Designing a minibinder for a cupin type-2 domain-containing protein

The target is a cupin type-2 domain-containing protein from Jeongeupia sp. HS-3.

Target sequence: MPHLKLLIALTAFSLSTTVVSAPQVSRKELLAVDIHPQGQVGRVTIQEITLSPSLRAPPHSHPCPVVGTVTRGKIVYQIDGQPAQTLTTGSAFYEPANTRITRFDNADSVDSTFQAFYLCKNQDELVCPHAEGQRIKR

Starting binder sequence: QKSDGYSPEDIVDLFISVFQQNPDADEEKVTKNILKALEKANKEYNDPTIAALIKAFKKLYKALKKKKQ

Co-folded model of the target and the binder:
């Protein structure tokens, strides 16, 4: 009598994709509201943003002016065509609307955190990614 | 939610409440810094809403300095 062949069912290797947790850029929205009086600015969004160590933000712009402060760590900040600046805890920054930001990098060995106030007319779109080499017209 | 929108003072009040949840934050220093950034922005935009925010944050800054005395 031939031997019974045991067909071992394929072990379904469950790929438990543990979703890797936090993105390298963490954004916590603290506020998004309409504000009065309304001039050119009528909507304010405030985000607390954390950059992992050595993270370099891709080139971008904002449709709104942005003001903010660094609350932890160290950031290298550069507007296209201008010298880079080092922002440390307590530094303030201003990003003009529709202006290419070429660097916004965590230059620290720890998380860097900053608060950004997006001073918009009436929109919730906060960031415009740029293709490499794209220029904002003067 | 406020359907009529927020005043600059309401923005400052929310800023304070959020800020108090961060034990590493120096509230006076950050308020001073956000004022500097708002003033830089408003030199360019000359916007009455930004001016009202500056005025509201100046009141907060003065109160924070007085508290330390």
């Amino acid at each position: 009598m031939p031997h019974l062949k045991l067909l071992i069912a394929l072990t379904a290797f469950s790929l438990s994709t543990t979703v890797v947790s936090a993105p390298q850029v963490s954004r916590k929205e603290l506020l998004a509201v309409d504000i009065h009086p309304q001039g050119q600015v009528g909507r304010v969004t405030i985000q607390e943003i954390t950059l992992s160590p050595s993270l370099r933000a891709p080139p971008h712009s904002h449709p709104c002016p942005v003001v903010g402060t660094v609350t932890r760590g160290k950031i290298v900040y550069q507007i296209d065509g201008q010298p880079a600046q080092t922002l440390t805890t307590g530094s303030a920054f201003y990003e003009p609307a529709n202006t290419r930001i070429t660097r916004f990098d965590n230059a620290d060995s720890v998380d860097s955190t900053f608060q950004a106030f997006y001073l918009c007319k009436n929109q919730d779109e906060l960031v415009c990614p740029h293709a490499e080499g794209q220029r904002i017209k003067r | 939610q406020k359907s009529d929108g927020y005043s600059p003072e309401d923005i400052v009040d929310l800023f304070i409440s959020v800020f108090q949840q961060n034990p590493d934050a120096d509230e006076e220093k950050v308020t001073k810094n956000i004022l500097k950034a708002l003033e830089k922005a408003n030199k360019e935009y000359n916007d009455p809403t930004i001016a009202a925010l500056i005025k509201a944050f100046k009141k907060l800054y003065k109160a924070l300095k007085k508290k330390k005395q």

All structures and binding effects here are computational predictions, with no experimental measurements behind them.

1. What happens when the binder changes S to N at position 3 and Y to M at position 6? Prediction: Affinity decreases sharply against the starting design, which remains the reference. There, S3 makes no lasting contact, while Y6 rests on target V33 and pairs its backbone with D34 and H36. The variant cannot be placed reliably, leaving the cause unclear.

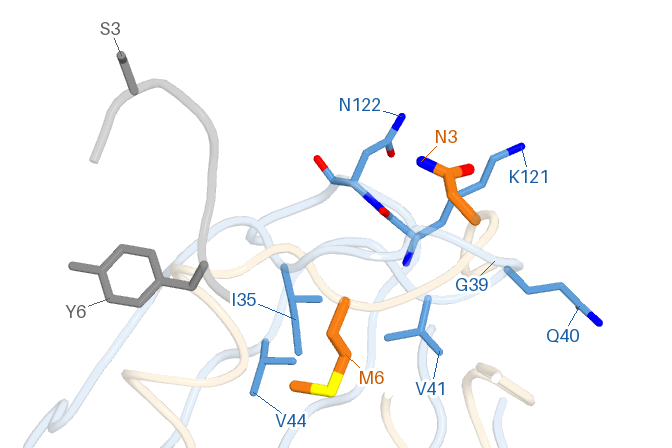
Substitutions at binder positions 3 and 6, overlaid on the reference pose near target I35, G39 and V41, with old side chains gray, new ones orange and target residues blue. These views use one predicted model apiece and draw its polar contacts as dashes; the discussion ignores those that don't recur across predictions.

2. How does the binder fare with Y to F at position 6, N to L at 33 and F to L at 57? Prediction: Binding weakens, and the reference stands. Binder N33 hydrogen-bonds to the backbone of target G90, which a leucine side chain cannot do, and F57 touches target F117. These losses may matter, but the variant's position is uncertain.

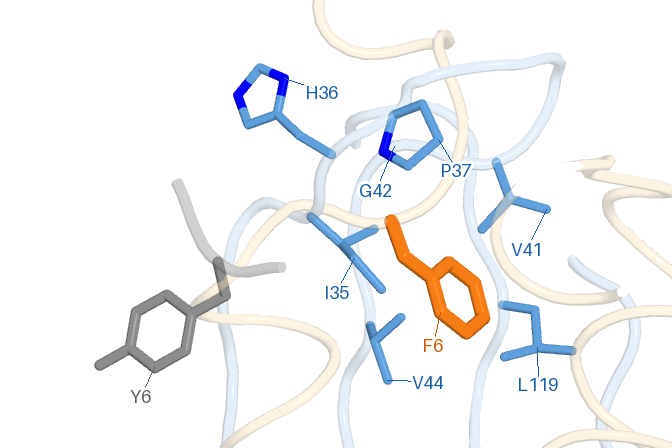
Y to F at position 6, overlaid on the reference pose near target I35, H36 and P37.

3. What follows from E to Y at position 44 and P to D at 48? Prediction: The pair is strongly disfavored and dropped. In the reference, E44 hydrogen-bonds to target Y94, and P48 lies against target G39. Removing a carboxylate and a rigid proline could disturb both sites, though no dependable complex emerges to show it.

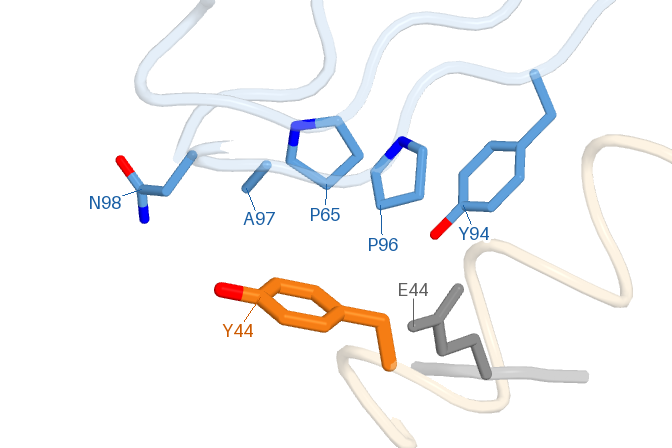
Y to replace E at position 44, beside target P65, Y94 and P96.

4. What about Y to D at position 6, V to F at 18 and Y to F at 45? Prediction: This is a poorer binder, so the reference stays. Binder Y6 and V18 touch target V33 and L30, respectively, and Y45 hydrogen-bonds to the backbone of target A97. Phenylalanine lacks the hydroxyl for that bond, but the new contacts are unresolved.

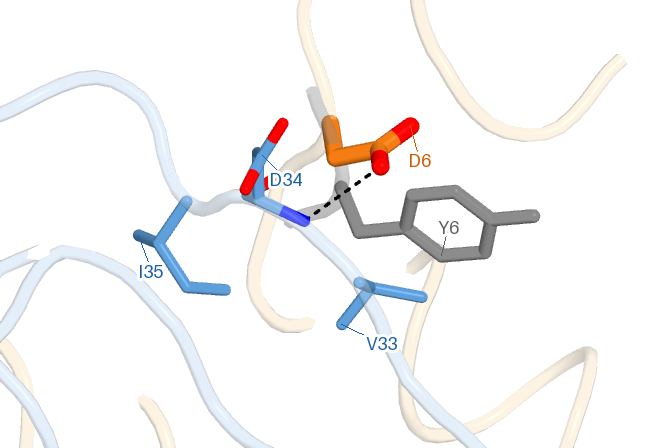
Y to D at position 6, beside target V33, D34 and I35.

5. What is the effect of L to K at position 14 and I to M at 34? Prediction: Affinity increases greatly, making this the reference. In the first helix, K14 keeps leucine's contact with target L31 and adds L30 and I46, plausibly through its long hydrocarbon stem. In the second, M34 still covers target V67, G68 and F117, with less steady contact at T69. Binder I11 also gains target V44. The credit cannot be divided between the substitutions.

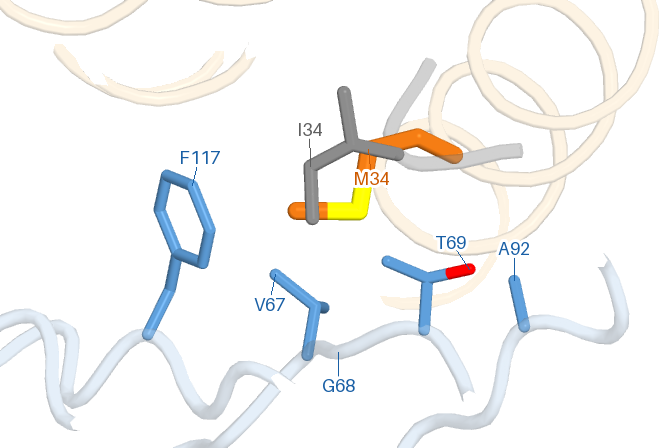
I to M at position 34, among target V67, G68, T69 and F117.

6. How do F to G at position 19 and L to E at 38 compare? Prediction: They greatly diminish binding and are discarded. In the reference, F19 touches target T71 and L38 meets target V67. Glycine can destabilize a helix, and charge suits a valine neighbor poorly, but both explanations are tentative without a reliable model.

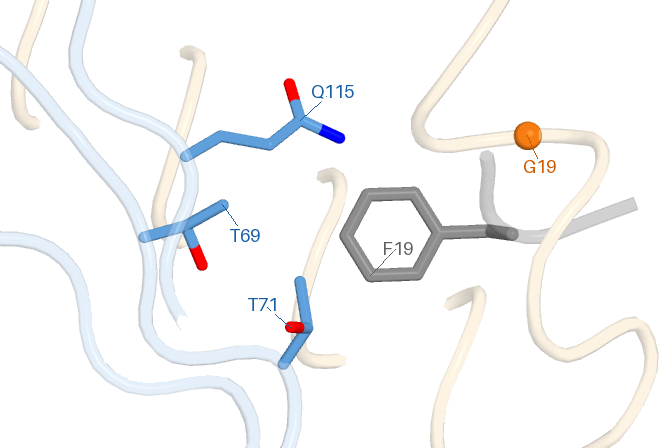
F to G at position 19, overlaid on the reference pose near target T69, T71 and Q115.

7. What comes of G to V at position 5, S to T at 7 and V to L at 18? Prediction: Binding strengthens, and all three enter the reference. V5 rests against target H36, which glycine only grazed. The longer L18 keeps target Q115 and reaches L30, while T7 stays as peripheral as serine. Added nonpolar contact probably helps.

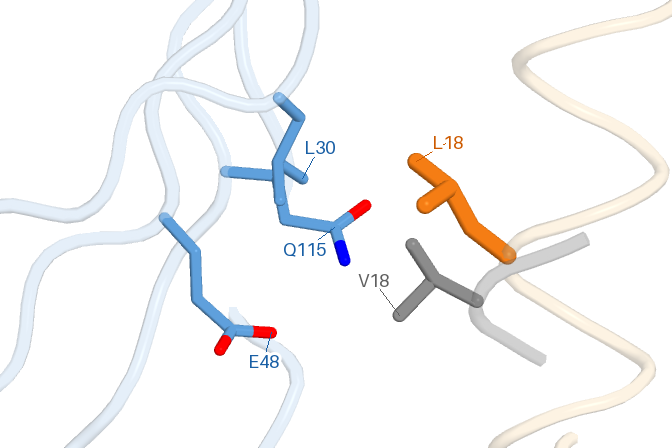
V to L at position 18, near target L30, E48 and Q115.

8. What if N changes to F at position 33 and P to E at 48? Prediction: The variant is a much poorer binder and is set aside. The binder shifts, and neither new residue stays in touch with the target. Gone are the hydrogen bond to target G90, the contact with G39, and binder Y45's packing against target Y94, suggesting a wider disturbance.

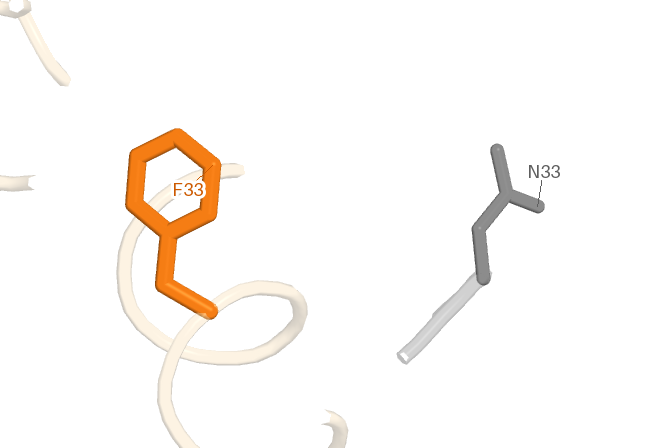
N to F at position 33, with the old binder overlaid on the new pose and no target residue close enough to draw.

9. Where do N to L at position 33, L to V at 38 and E to K at 44 lead? Prediction: Affinity decreases steeply, leaving the reference unchanged. The original side chains engage target G90, V67 and Y94, respectively. The substitutions remove an amide, shorten a hydrophobic side chain and reverse a charge, but no trustworthy placement shows which matters.

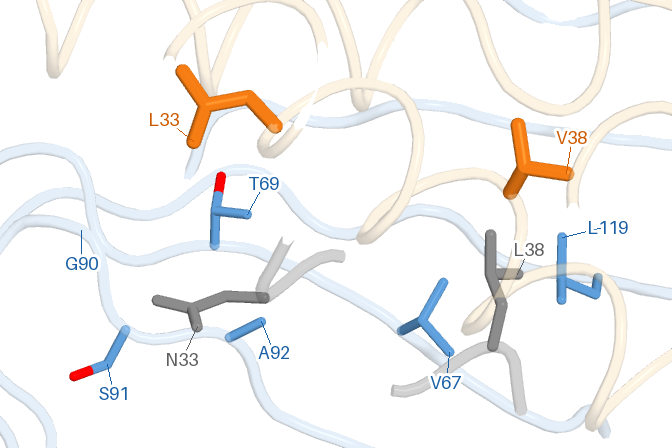
Substitutions at positions 33 and 38, overlaid on the reference pose near target V67, T69 and G90.

10. How does the calculation treat V to N at position 30, N to W at 33 and T to Y at 49? Prediction: It strongly disfavors them, and none is kept. N30 trades packing for a hydrogen bond to target T69, and W33 covers target G90, S91 and A92 without asparagine's bond. Y49 reaches target V44 but loses threonine's bonds to the backbone of P37, G39 and V41. Binder Y6 also loses its backbone pairing. Extra bulk seems a poor exchange for these bonds.

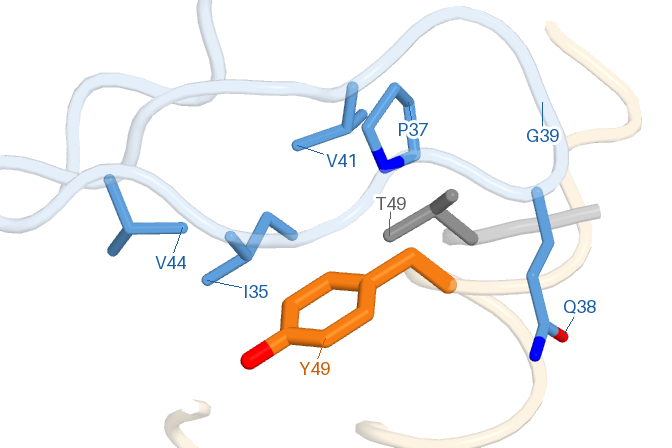
T to Y at position 49, beside target I35, P37, G39 and V41.

11. What results from M to W at position 34 and D to A at 47? Prediction: Binding weakens, so the reference holds. W34 touches the same target residues as methionine. A47 still meets target Q40 and V41 but no longer hydrogen-bonds to their backbone, a likely cost, although contacts along the binder's first helix also rearrange.

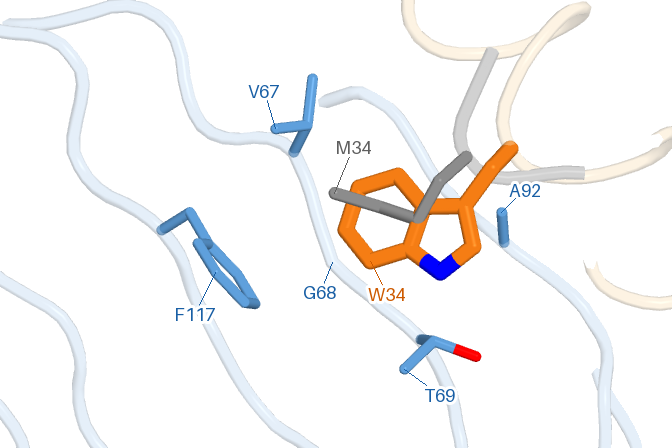
M to W at position 34, among target V67, G68, T69 and F117.

12. What do I to W at position 11 and Y to V at 45 do? Prediction: They diminish binding substantially and are not retained. W11 adds target I35 and I46, yet binder K14 loses target L30 and binder L18 loses target Q115, perhaps through crowding. The short V45 keeps target P65 but gives up Y94 and the bond to A97.

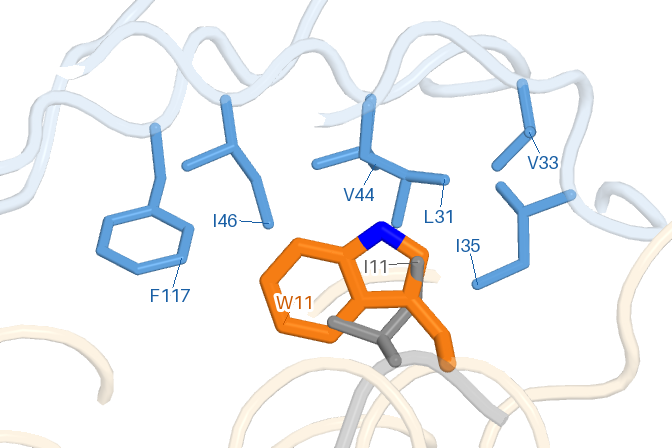
I to W at position 11, near target I35, V44, I46 and F117.

13. How do L to M at position 18 and E to Y at 44 perform? Prediction: Affinity decreases, and the reference is unchanged. M18 adds target I46 and F117 to leucine's contacts, while Y44 only brushes target Y94. Losing glutamate's hydrogen bond there may outweigh the added packing.

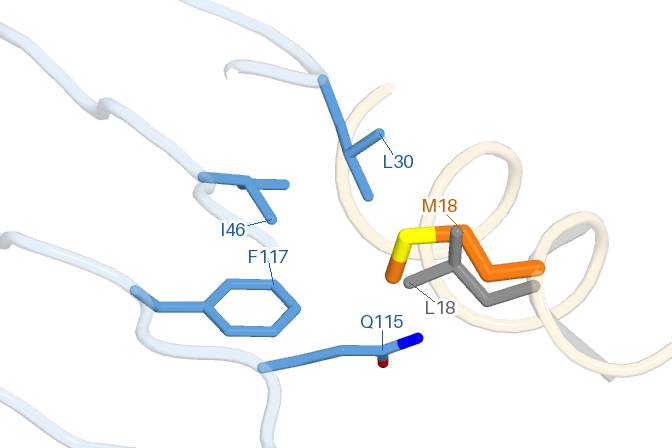
L to M at position 18, near target L30, I46, Q115 and F117.

14. What happens with D to R at position 4 and K to Q at 40? Prediction: Binding is essentially unchanged, and the reference stays. R4 preserves the bond to target D34, which runs between backbones and so may tolerate charge reversal. Q40 lies against target Y94 as lysine did.

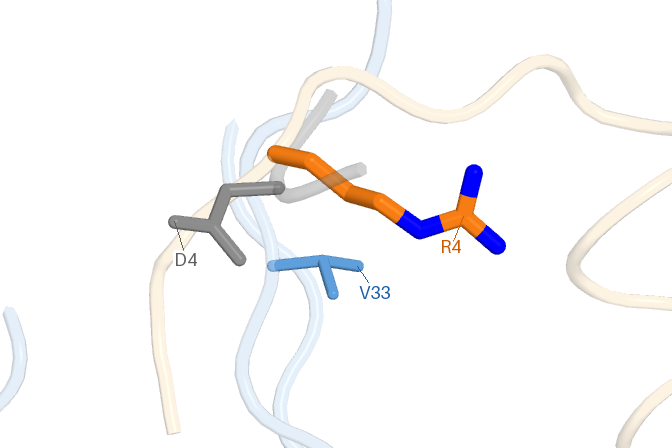
D to R at position 4, near target V33.

15. And D to W at position 4 with L to M at 53? Prediction: This poorer binder is passed over. W4 loses the backbone bond to target D34, and M53 in the third helix meets target L119 instead of I35. Binder P8 and T49 also leave I35, though binder I11 gains it. A looser hold on this target segment could explain the decline.

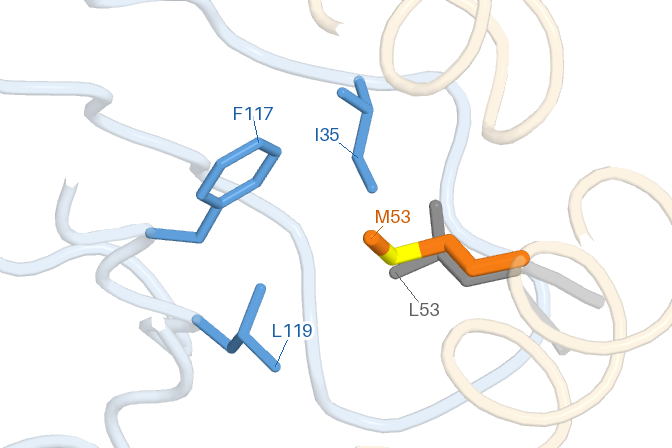
L to M at position 53, near target I35, F117 and L119.

16. What is the outcome of Y to M at position 6 and F to L at 19? Prediction: The pair boosts binding and becomes the reference. M6 preserves tyrosine's contacts with target L31 and V33 and its backbone bonds to D34 and H36. Neither residue at 19 holds a steady contact, and binder K14 loses target L30, so the contacts do not explain the gain. M6 also appeared in trial 1, so its effect seems to depend on the surrounding sequence.

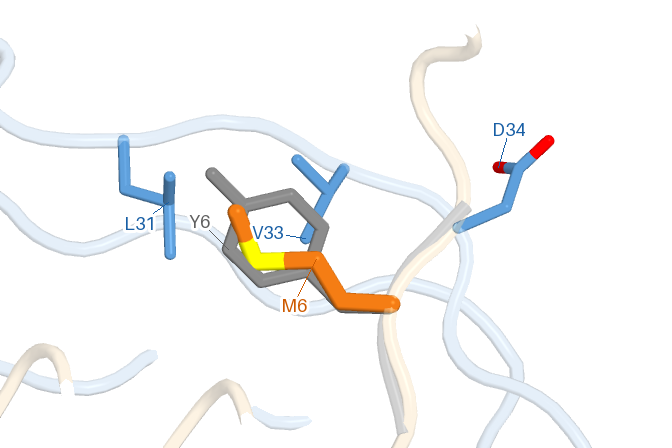
Y to M at position 6, beside target L31, V33 and D34.

17. What follows from Y to M at position 45 and T to A at 49? Prediction: Binding weakens, and neither is adopted. M45 keeps only target P65, losing Y94 and the bond to A97. A49 stays against target I35 and V41 and adds Q38, but loses threonine's hydrogen bonds. Both substitutions remove a hydroxyl, suggesting that packing alone is an inadequate replacement.

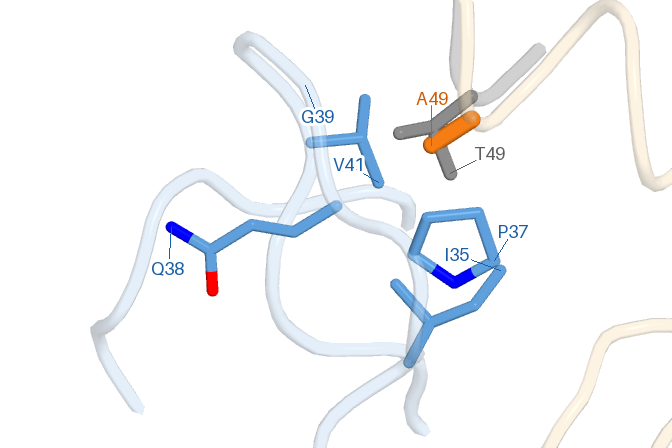
T to A at position 49, beside target I35, P37, Q38 and V41.

18. How does the binder respond to V to A at position 30, N to M at 33 and A to E at 37? Prediction: Affinity decreases greatly, and the reference stands. The original residues touch target T69, bond to G90 and sit against V67, respectively. A large, charged side chain may fit poorly beside V67, but the variant's placement is too uncertain to tell.

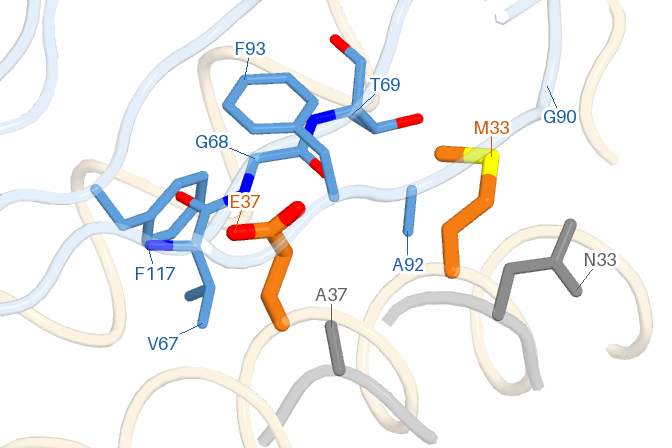
Substitutions at positions 33 and 37, overlaid on the reference pose near target V67, T69 and G90.

The best design comes from trial 16 and carries the substitutions of trials 5, 7 and 16. It is a far better predicted binder than the start, with a confidently modelled interface.

Final sequence: QKSDVMTPEDIVDKFISLLQQNPDADEEKVTKNMLKALEKANKEYNDPTIAALIKAFKKLYKALKKKKQ

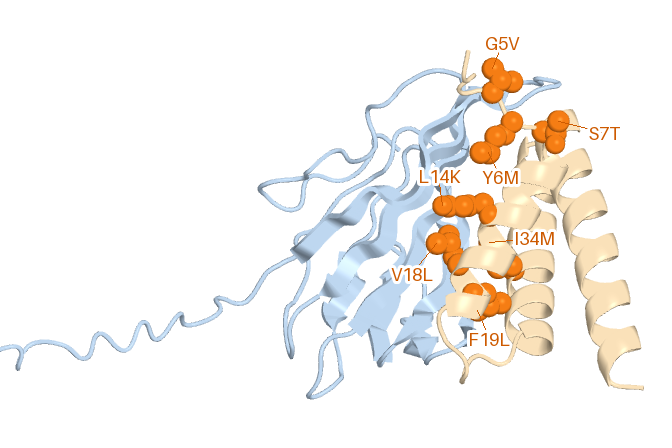
The final complex, with the target pale blue, the binder pale orange and side chains that differ from the start shown as orange spheres.

The predictions favor nonpolar packing across the target's strands. Binder M6, I11, F15, L18 and the stem of K14 cover target L30, L31, V33, V44 and F117. Binder M34, A37 and L38 cover target V67 to T69, while I50 and L53 meet target L119 and I35. Binder V5 adds contact with target H36.

They also favor keeping the hydrogen bonds around this surface: the binder's backbone at 4 and 6 to target D34 and H36, the N33 amide to G90, the E44 carboxylate to Y94, the Y45 hydroxyl to A97, and D47 and T49 to the loop from P37 to V41. Variants that replace these polar side chains, introduce tryptophan, or put glutamate beside target V67 are all disfavored. Because substitutions always came in groups, each preference remains an inference.